User: The target is a bacterial winged helix-turn-helix transcriptional regulator: MRENGVVSIPAPTKPQLDAAARTFSLLATPVRLHLVALASEGEYDVGTLSELVGVSIATVSQHLSKLRLAGIISARREGRRQIYTVEDPHVIAMVEQILEHIAPDGTIAPDE

The starting binder is a nanobody: EVQLVESGGGVVQPGGSLRLSCAASGFSLSLNIMYWYRQAAGIERELIASIMGEVTTYYVDSVKGRFTISRDNSENTMYLQMNSLRAEDTGLYYCAKLAKDVPASPGAPPSDMGVWGQGTLVTVSS

Predicted complex (target, then binder):
Amino acid sequence: MRENGVVSIPAPTKPQLDAAARTFSLLATPVRLHLVALASEGEYDVGTLSELVGVSIATVSQHLSKLRLAGIISARREGRRQIYTVEDPHVIAMVEQILEHIAPDGTIAPDE
Amino acid sequence: EVQLVESGGGVVQPGGSLRLSCAASGFSLSLNIMYWYRQAAGIERELIASIMGEVTTYYVDSVKGRFTISRDNSENTMYLQMNSLRAEDTGLYYCAKLAKDVPASPGAPPSDMGVWGQGTLVTVSS
């Protein structure tokens, strides 16, 4: 598993494991993962996100609240609109790496 | 490196059709709102259409019913099908992407764009 110089993961603390598991649990919902990917690429209000992911504004708002409480997504006020974005470069990189590895048809890295 | 490359322009008679392509590299079309603009001589660039997701589209009144914006996410390419072309449709056609820190909107002004293609010329002439 760690052959060929692959970086080994340092031993985590119990609080680190608990916090990481909550983060992955939040991203394990396709709608929330989609919202994070969109907000990593650009800045959007709730209405635009609702249209992009294809679910109701109420549903998007609920997902955004969970993501915001967990610190995954941030919001700022711009006029009368609440604008959502992902600012943490580690979140952006994680989502980018996962999606780069999975082909558009949902298969992992094209191999036999 | 983010790039947009338009193609498909040409000379066509009134009533004719053209299909424009916008090939994107360095980013995913499916995660962005994408725009088509056009520019006639002596006029500022004007928005003509935008697309959000697979099926959510916006058109200005002058092209509704004649132009269709679409995208193919597997080819990372956006299209503009132009039917029933008129002399007033003559101009340089651009695809565009918002600047990074500008909130997305279906009807964005050209000053909000951060990346432009080089343009493809459409001439509607008898």

Where does it sit?

Reply: It covers a glutamate-rich surface with nonpolar patches. Numbering sequentially along each chain, binder L31 in CDR1 rests against target A37, L38 and E41, and its backbone hydrogen-bonds to target Y44. Binder M52 in CDR2 lies on target E51 and L52. In CDR3, P103 meets target E78 and I83, while A104 leans on target Y44 and hydrogen-bonds through its backbone to target R81 and the backbone of E43. All structures and outcomes here come from a structure prediction model, not from measurement.

User: What does T56->V do to the binder?

Reply: It is predicted to be harmful. Binder T56 in CDR2 grazes target E51, and with valine the model cannot place the nanobody reliably. Valine is similar in size but has no hydroxyl, which suggests that a polar group suits this acidic neighbour.

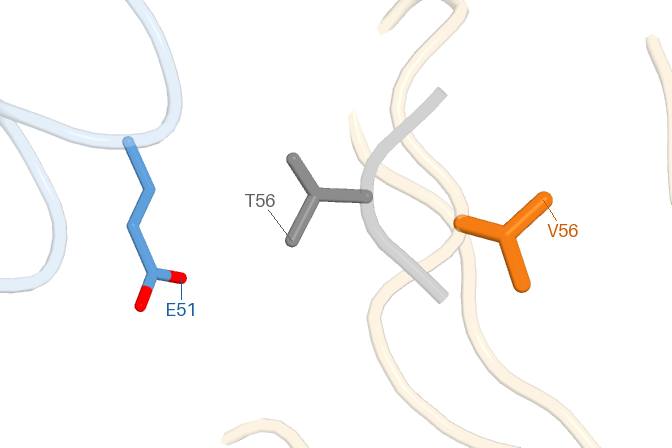
T56->V beside target E51, with the old side chain gray, the new one orange and target residues blue. The close-ups each come from a single predicted structure, whose polar contacts are dashed; the text counts only contacts that most of the models share.

User: How about S30->E with M52->D?

Reply: Predicted affinity is lower. Binder S30 skims target L38 and binder M52 covers target E51 and L52, but the new design has no dependable pose. Adding acids near target glutamates may cause repulsion, though either edit could be responsible.

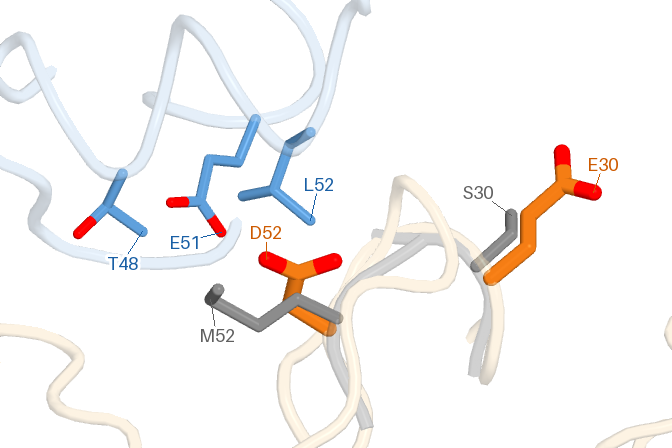
S30->E and M52->D laid onto the baseline pose, with target T48, E51 and L52.

User: And M52->Y with P103->N?

Reply: This design is less likely to bind, by the model. Its placement is uncertain, leaving only the old contacts as a guide. Tyrosine may fit target L52 less easily than flexible methionine, or asparagine may lose proline's nonpolar contact with target I83.

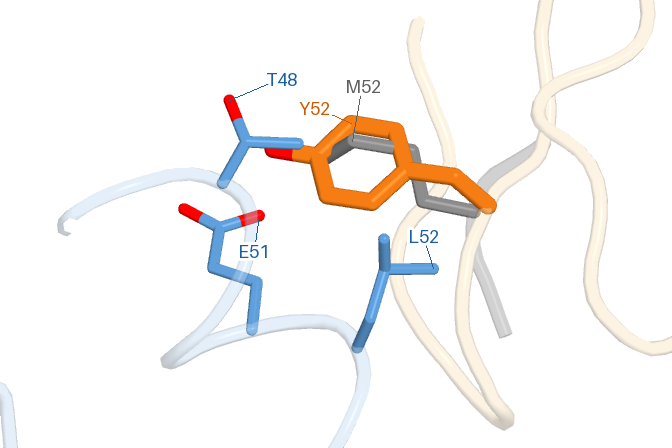
M52->Y laid onto the baseline pose, with target T48, E51 and L52.

User: What happens with N32->I and A104->R?

Reply: The pair is predicted to be harmful, and no clear pose emerges. Binder N32 lightly touches target E41 and Y44, and isoleucine removes its polar amide. Binder A104 sits backbone to backbone with target E43, where arginine may be too bulky.

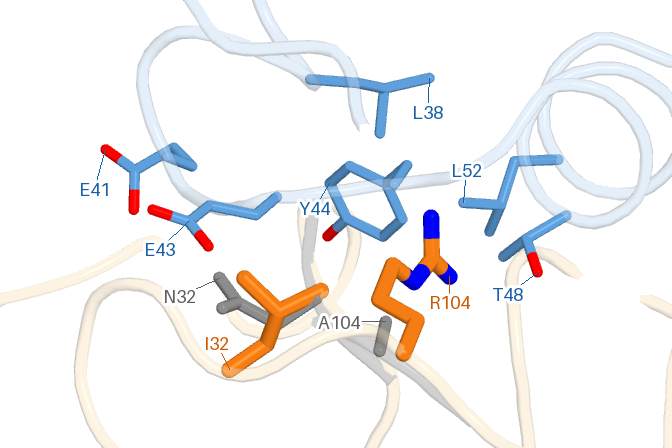
N32->I and A104->R laid onto the baseline pose, with target residues including E41, E43 and Y44.

User: What about I33->S?

Reply: Predicted affinity is lower. Binder I33 has only glancing contact with target Y44 and T48, yet serine leaves the pose unresolved. Those contacts explain little; perhaps isoleucine supports the shape of CDR1.

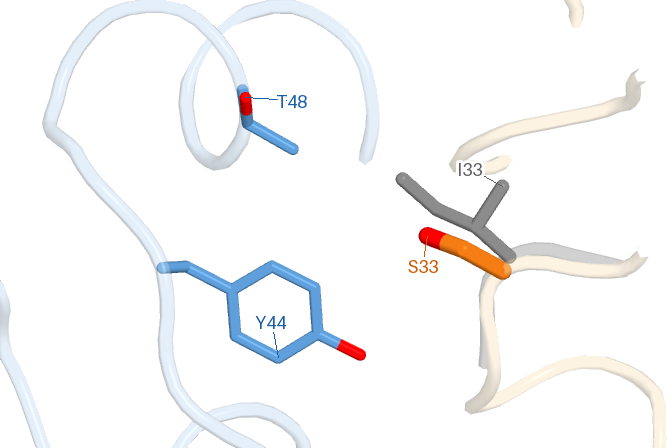
I33->S laid onto the baseline pose, with target Y44 and T48.

User: And N32->R with I33->P?

Reply: By the model, the nanobody is less likely to bind. Both original residues brush target Y44, and the new contacts cannot be read reliably. Arginine adds bulk and proline restricts the backbone, so either might disturb the loop carrying binder L31.

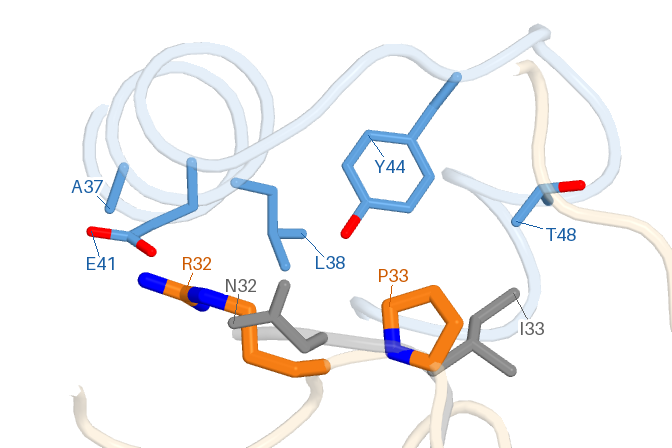
N32->R and I33->P laid onto the baseline pose, with target A37, L38, E41, Y44 and T48.

User: How does K100->Y fare?

Reply: It is predicted to be harmful. Binder K100 in CDR3 just reaches target S40, E41 and E43, whereas tyrosine yields no trustworthy placement. Lysine's positive charge plausibly suits these glutamates better than a neutral ring.

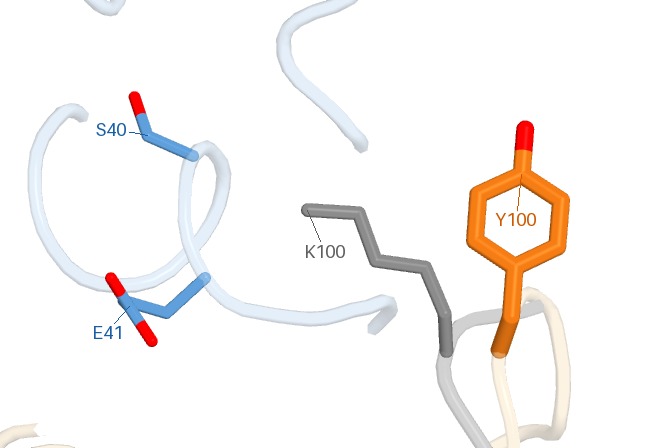
K100->Y laid onto the baseline pose, with target S40 and E41.

User: What of L31->F with N32->I?

Reply: Predicted affinity is lower, and the model settles on no firm pose. Phenylalanine may be too large for leucine's place against target A37 and L38, while isoleucine cannot offer target E41 a polar side chain. The two effects cannot be separated.

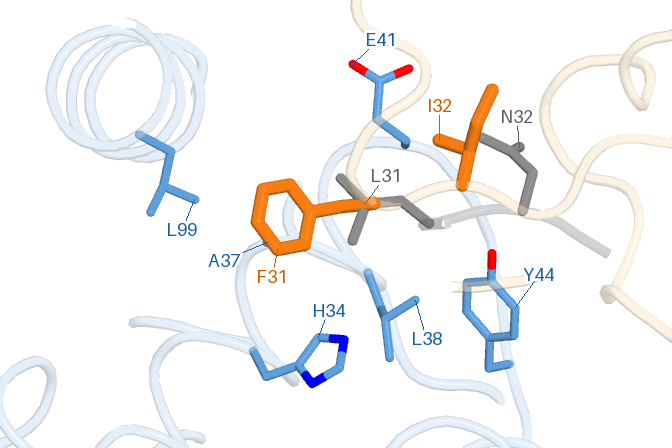
L31->F and N32->I, with target H34, A37, L38, E41, Y44 and L99.

User: What does D101->G do?

Reply: It is predicted to be harmless, faring about the same. Aspartate and glycine both skim target E43 and R76, so this binder side chain seems to contribute little. The starting design remains the baseline.

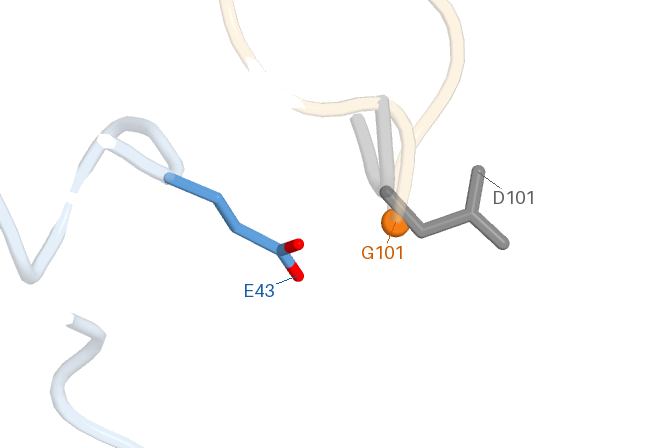
D101->G beside target E43.

User: And S28->R with D101->S?

Reply: Predicted affinity is much higher, and this design becomes the baseline. Binder S28 in CDR1 has no consistent contact, but arginine reaches target L99, where its long carbon stem can rest on a nonpolar surface. Binder S101 keeps the light touch on target E43 and R76. Elsewhere, binder K100 settles against target E41, and binder A104 loses its hydrogen bond to target R81. The new contact hints at arginine as the cause, but neither edit appears alone.

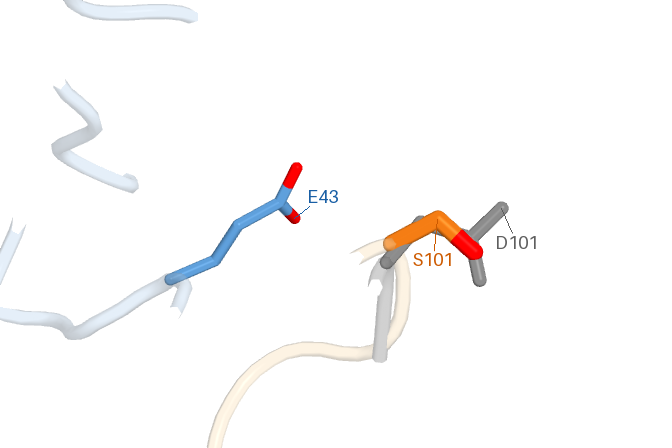
D101->S beside target E43.

User: What does P103->N do by itself on this baseline?

Reply: It is predicted to be harmful. The binder trades proline's contact with target I83 for a hydrogen bond to target E78, and binder M52 gains contact with target E51. Nonpolar contact or proline's rigidity seems to matter more here than the new bond.

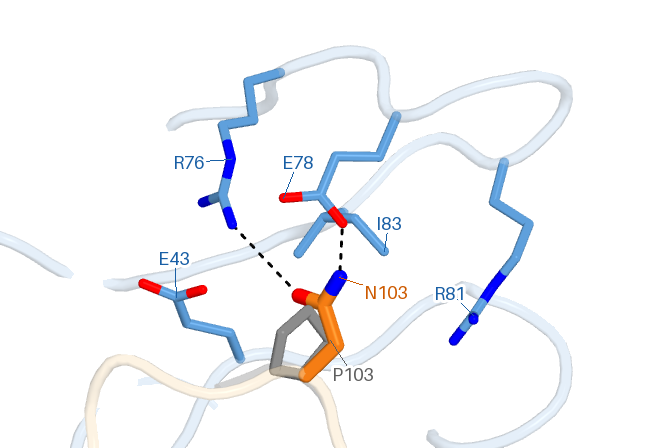
P103->N, with target E43, R76, E78, R81 and I83.

User: How about S30->R with L31->D?

Reply: The design is far less likely to bind, by the model, and has no reliable pose. Binder S30 only grazes target L38, but binder L31 nestles against target A37, L38 and E41. Aspartate would put a negative charge on that partly nonpolar patch beside a glutamate, a plausible cause, although arginine may contribute.

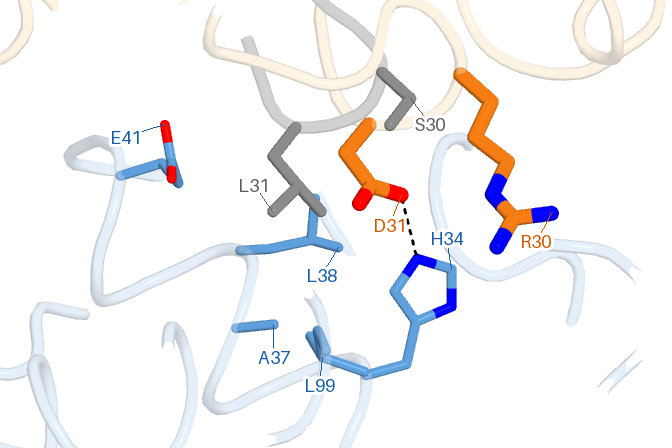
S30->R and L31->D, with target H34, A37, L38, E41 and L99.

User: What about G53->N with P103->V?

Reply: Together they are predicted to be helpful, and both join the baseline. Binder G53 hardly reaches target L52, whereas asparagine hydrogen-bonds to the backbone of target E51. Valine keeps proline's contact with target I83 and adds target E43, consistent with a preference for a nonpolar side chain here. Binder M52 also gains contact with target E51. Either edit, or both, may account for the gain.

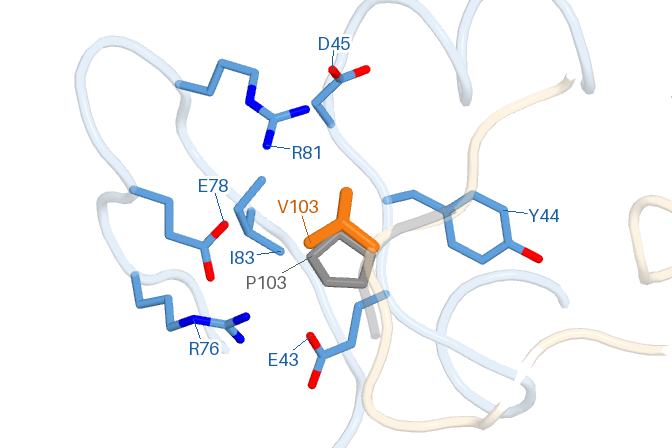
P103->V, with target residues including E43, E78 and I83.

User: And R28->G with K100->R?

Reply: Predicted affinity is much lower. In the current baseline, binder R28 forms a salt bridge with target E96, lies against target L99 and hydrogen-bonds to its backbone. Glycine loses all of this. At binder position 100, arginine keeps lysine's hydrogen bond to the backbone of target S40 and adds one to that of V86, but no longer rests on target E41. Binder N32 also loses a hydrogen bond to that glutamate. Losses at either site could explain the result.

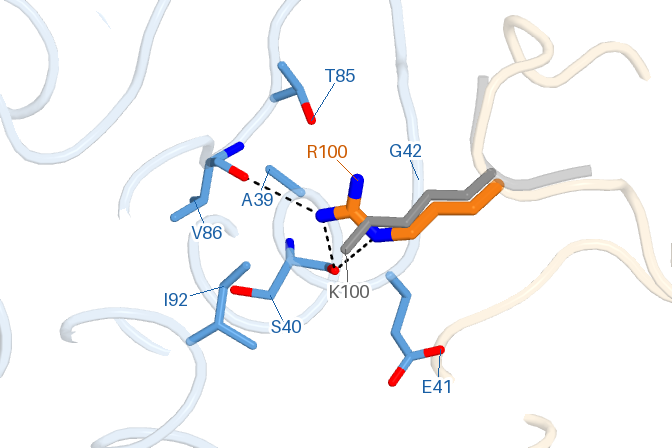
K100->R, with target residues including S40, E41 and V86.

User: What does P106->I do?

Reply: The design is more likely to bind, by the model, and becomes the baseline. Neither residue at this CDR3 position makes lasting contact with the target, so contacts do not explain the gain. Replacing proline may change how the loop bends.

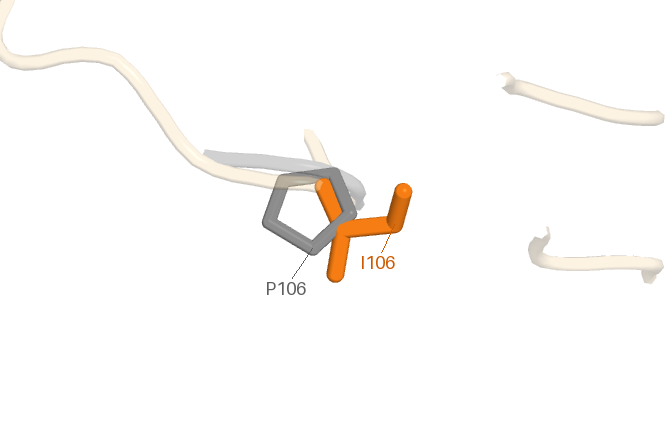
P106->I, with no target residue close enough to be drawn.

User: And V102->L?

Reply: It is predicted to be very harmful. Valine and leucine both merely brush target E43, leaving the large effect unexplained. Valine branches close to the backbone and may help hold CDR3 in shape.

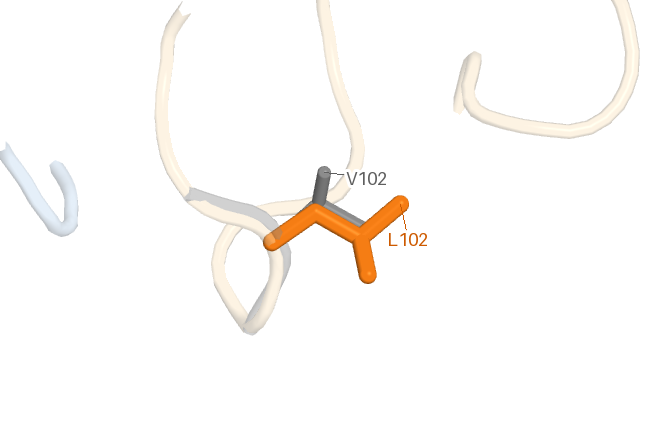
V102->L, with no target residue close enough to be drawn.

User: How does N32->I with K100->Y fare?

Reply: Predicted affinity is far lower, with no convincing pose. In the baseline, binder N32 hydrogen-bonds to target E41, while binder K100 lies against that glutamate and bonds to the backbone of target S40. Removing both the amide and the positive charge probably leaves target E41 without suitable partners.

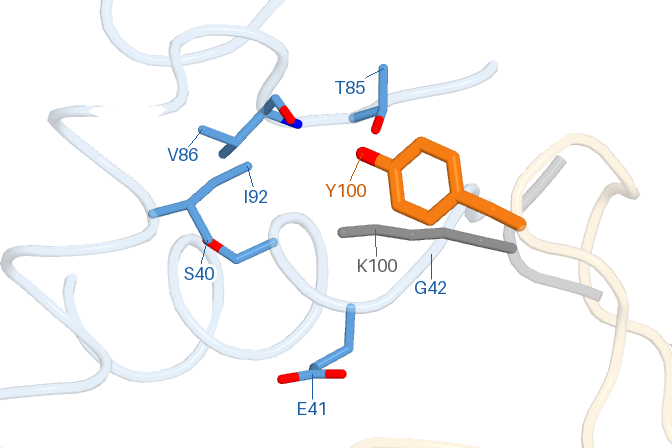
K100->Y, with target S40, E41, G42, T85, V86 and I92.

User: What about L31->F with N32->D?

Reply: This pair is predicted to be very harmful, and the binder's position becomes uncertain. Phenylalanine may crowd target A37 and L38, where leucine fits. Aspartate swaps a hydrogen-bond donor for a negative charge facing target E41, which could repel it.

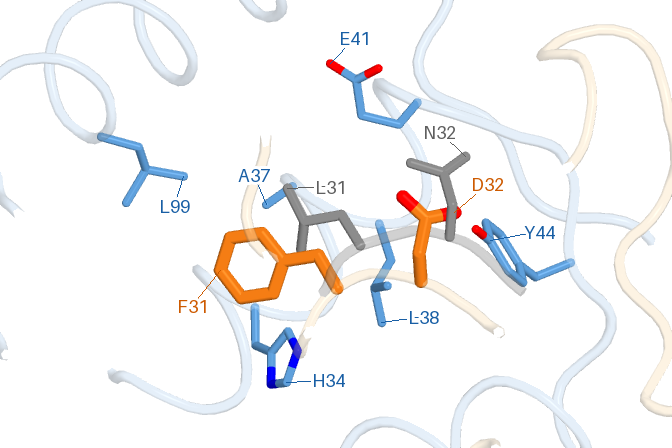
L31->F and N32->D, with target H34, A37, L38, E41, Y44 and L99.

User: Which design is best overall?

Reply: It carries S28->R, G53->N, D101->S, P103->V and P106->I. Its predicted affinity is much higher than the starting design's, though the model is only moderately confident of the interface.

Its sequence is: EVQLVESGGGVVQPGGSLRLSCAASGFRLSLNIMYWYRQAAGIERELIASIMNEVTTYYVDSVKGRFTISRDNSENTMYLQMNSLRAEDTGLYYCAKLAKSVVASIGAPPSDMGVWGQGTLVTVSS

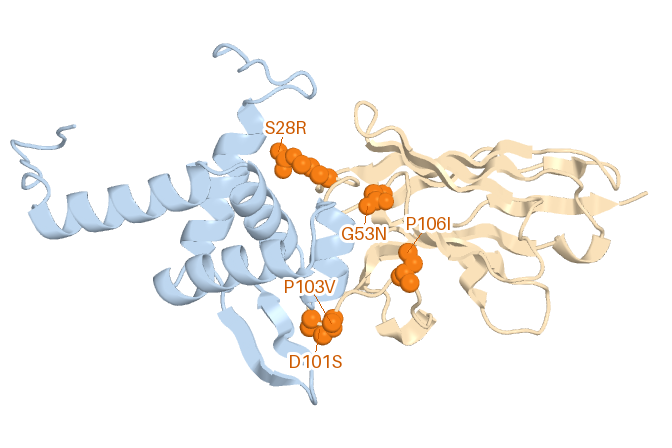
The whole complex, with the target pale blue, the binder pale orange and side chains that differ from the start as orange spheres.

User: What does this target want from a binder?

Reply: The predictions favor nonpolar contacts bordered by positive charges and hydrogen-bond donors. Binder L31 fits target A37 and L38, binder M52 covers target L52, and binder V103 meets target I83. The binder's small A104 lies on target Y44 and pairs with the backbone of target E43.

Around these, binder R28 reaches target E96 and L99, binder N32 and K100 engage target E41, and binder N53 and T56 hydrogen-bond to target E51. The predictions also favor I33, V102 and I106 in the binder, possibly for loop shape.

They argue against valine at binder position 56, tyrosine at 100 and asparagine at 103. Acids at binder positions 30 to 32 and 52, bulkier residues at 31, 32, 52 and 104, and glycine at 28 also look unfavorable, though that evidence comes only from paired edits.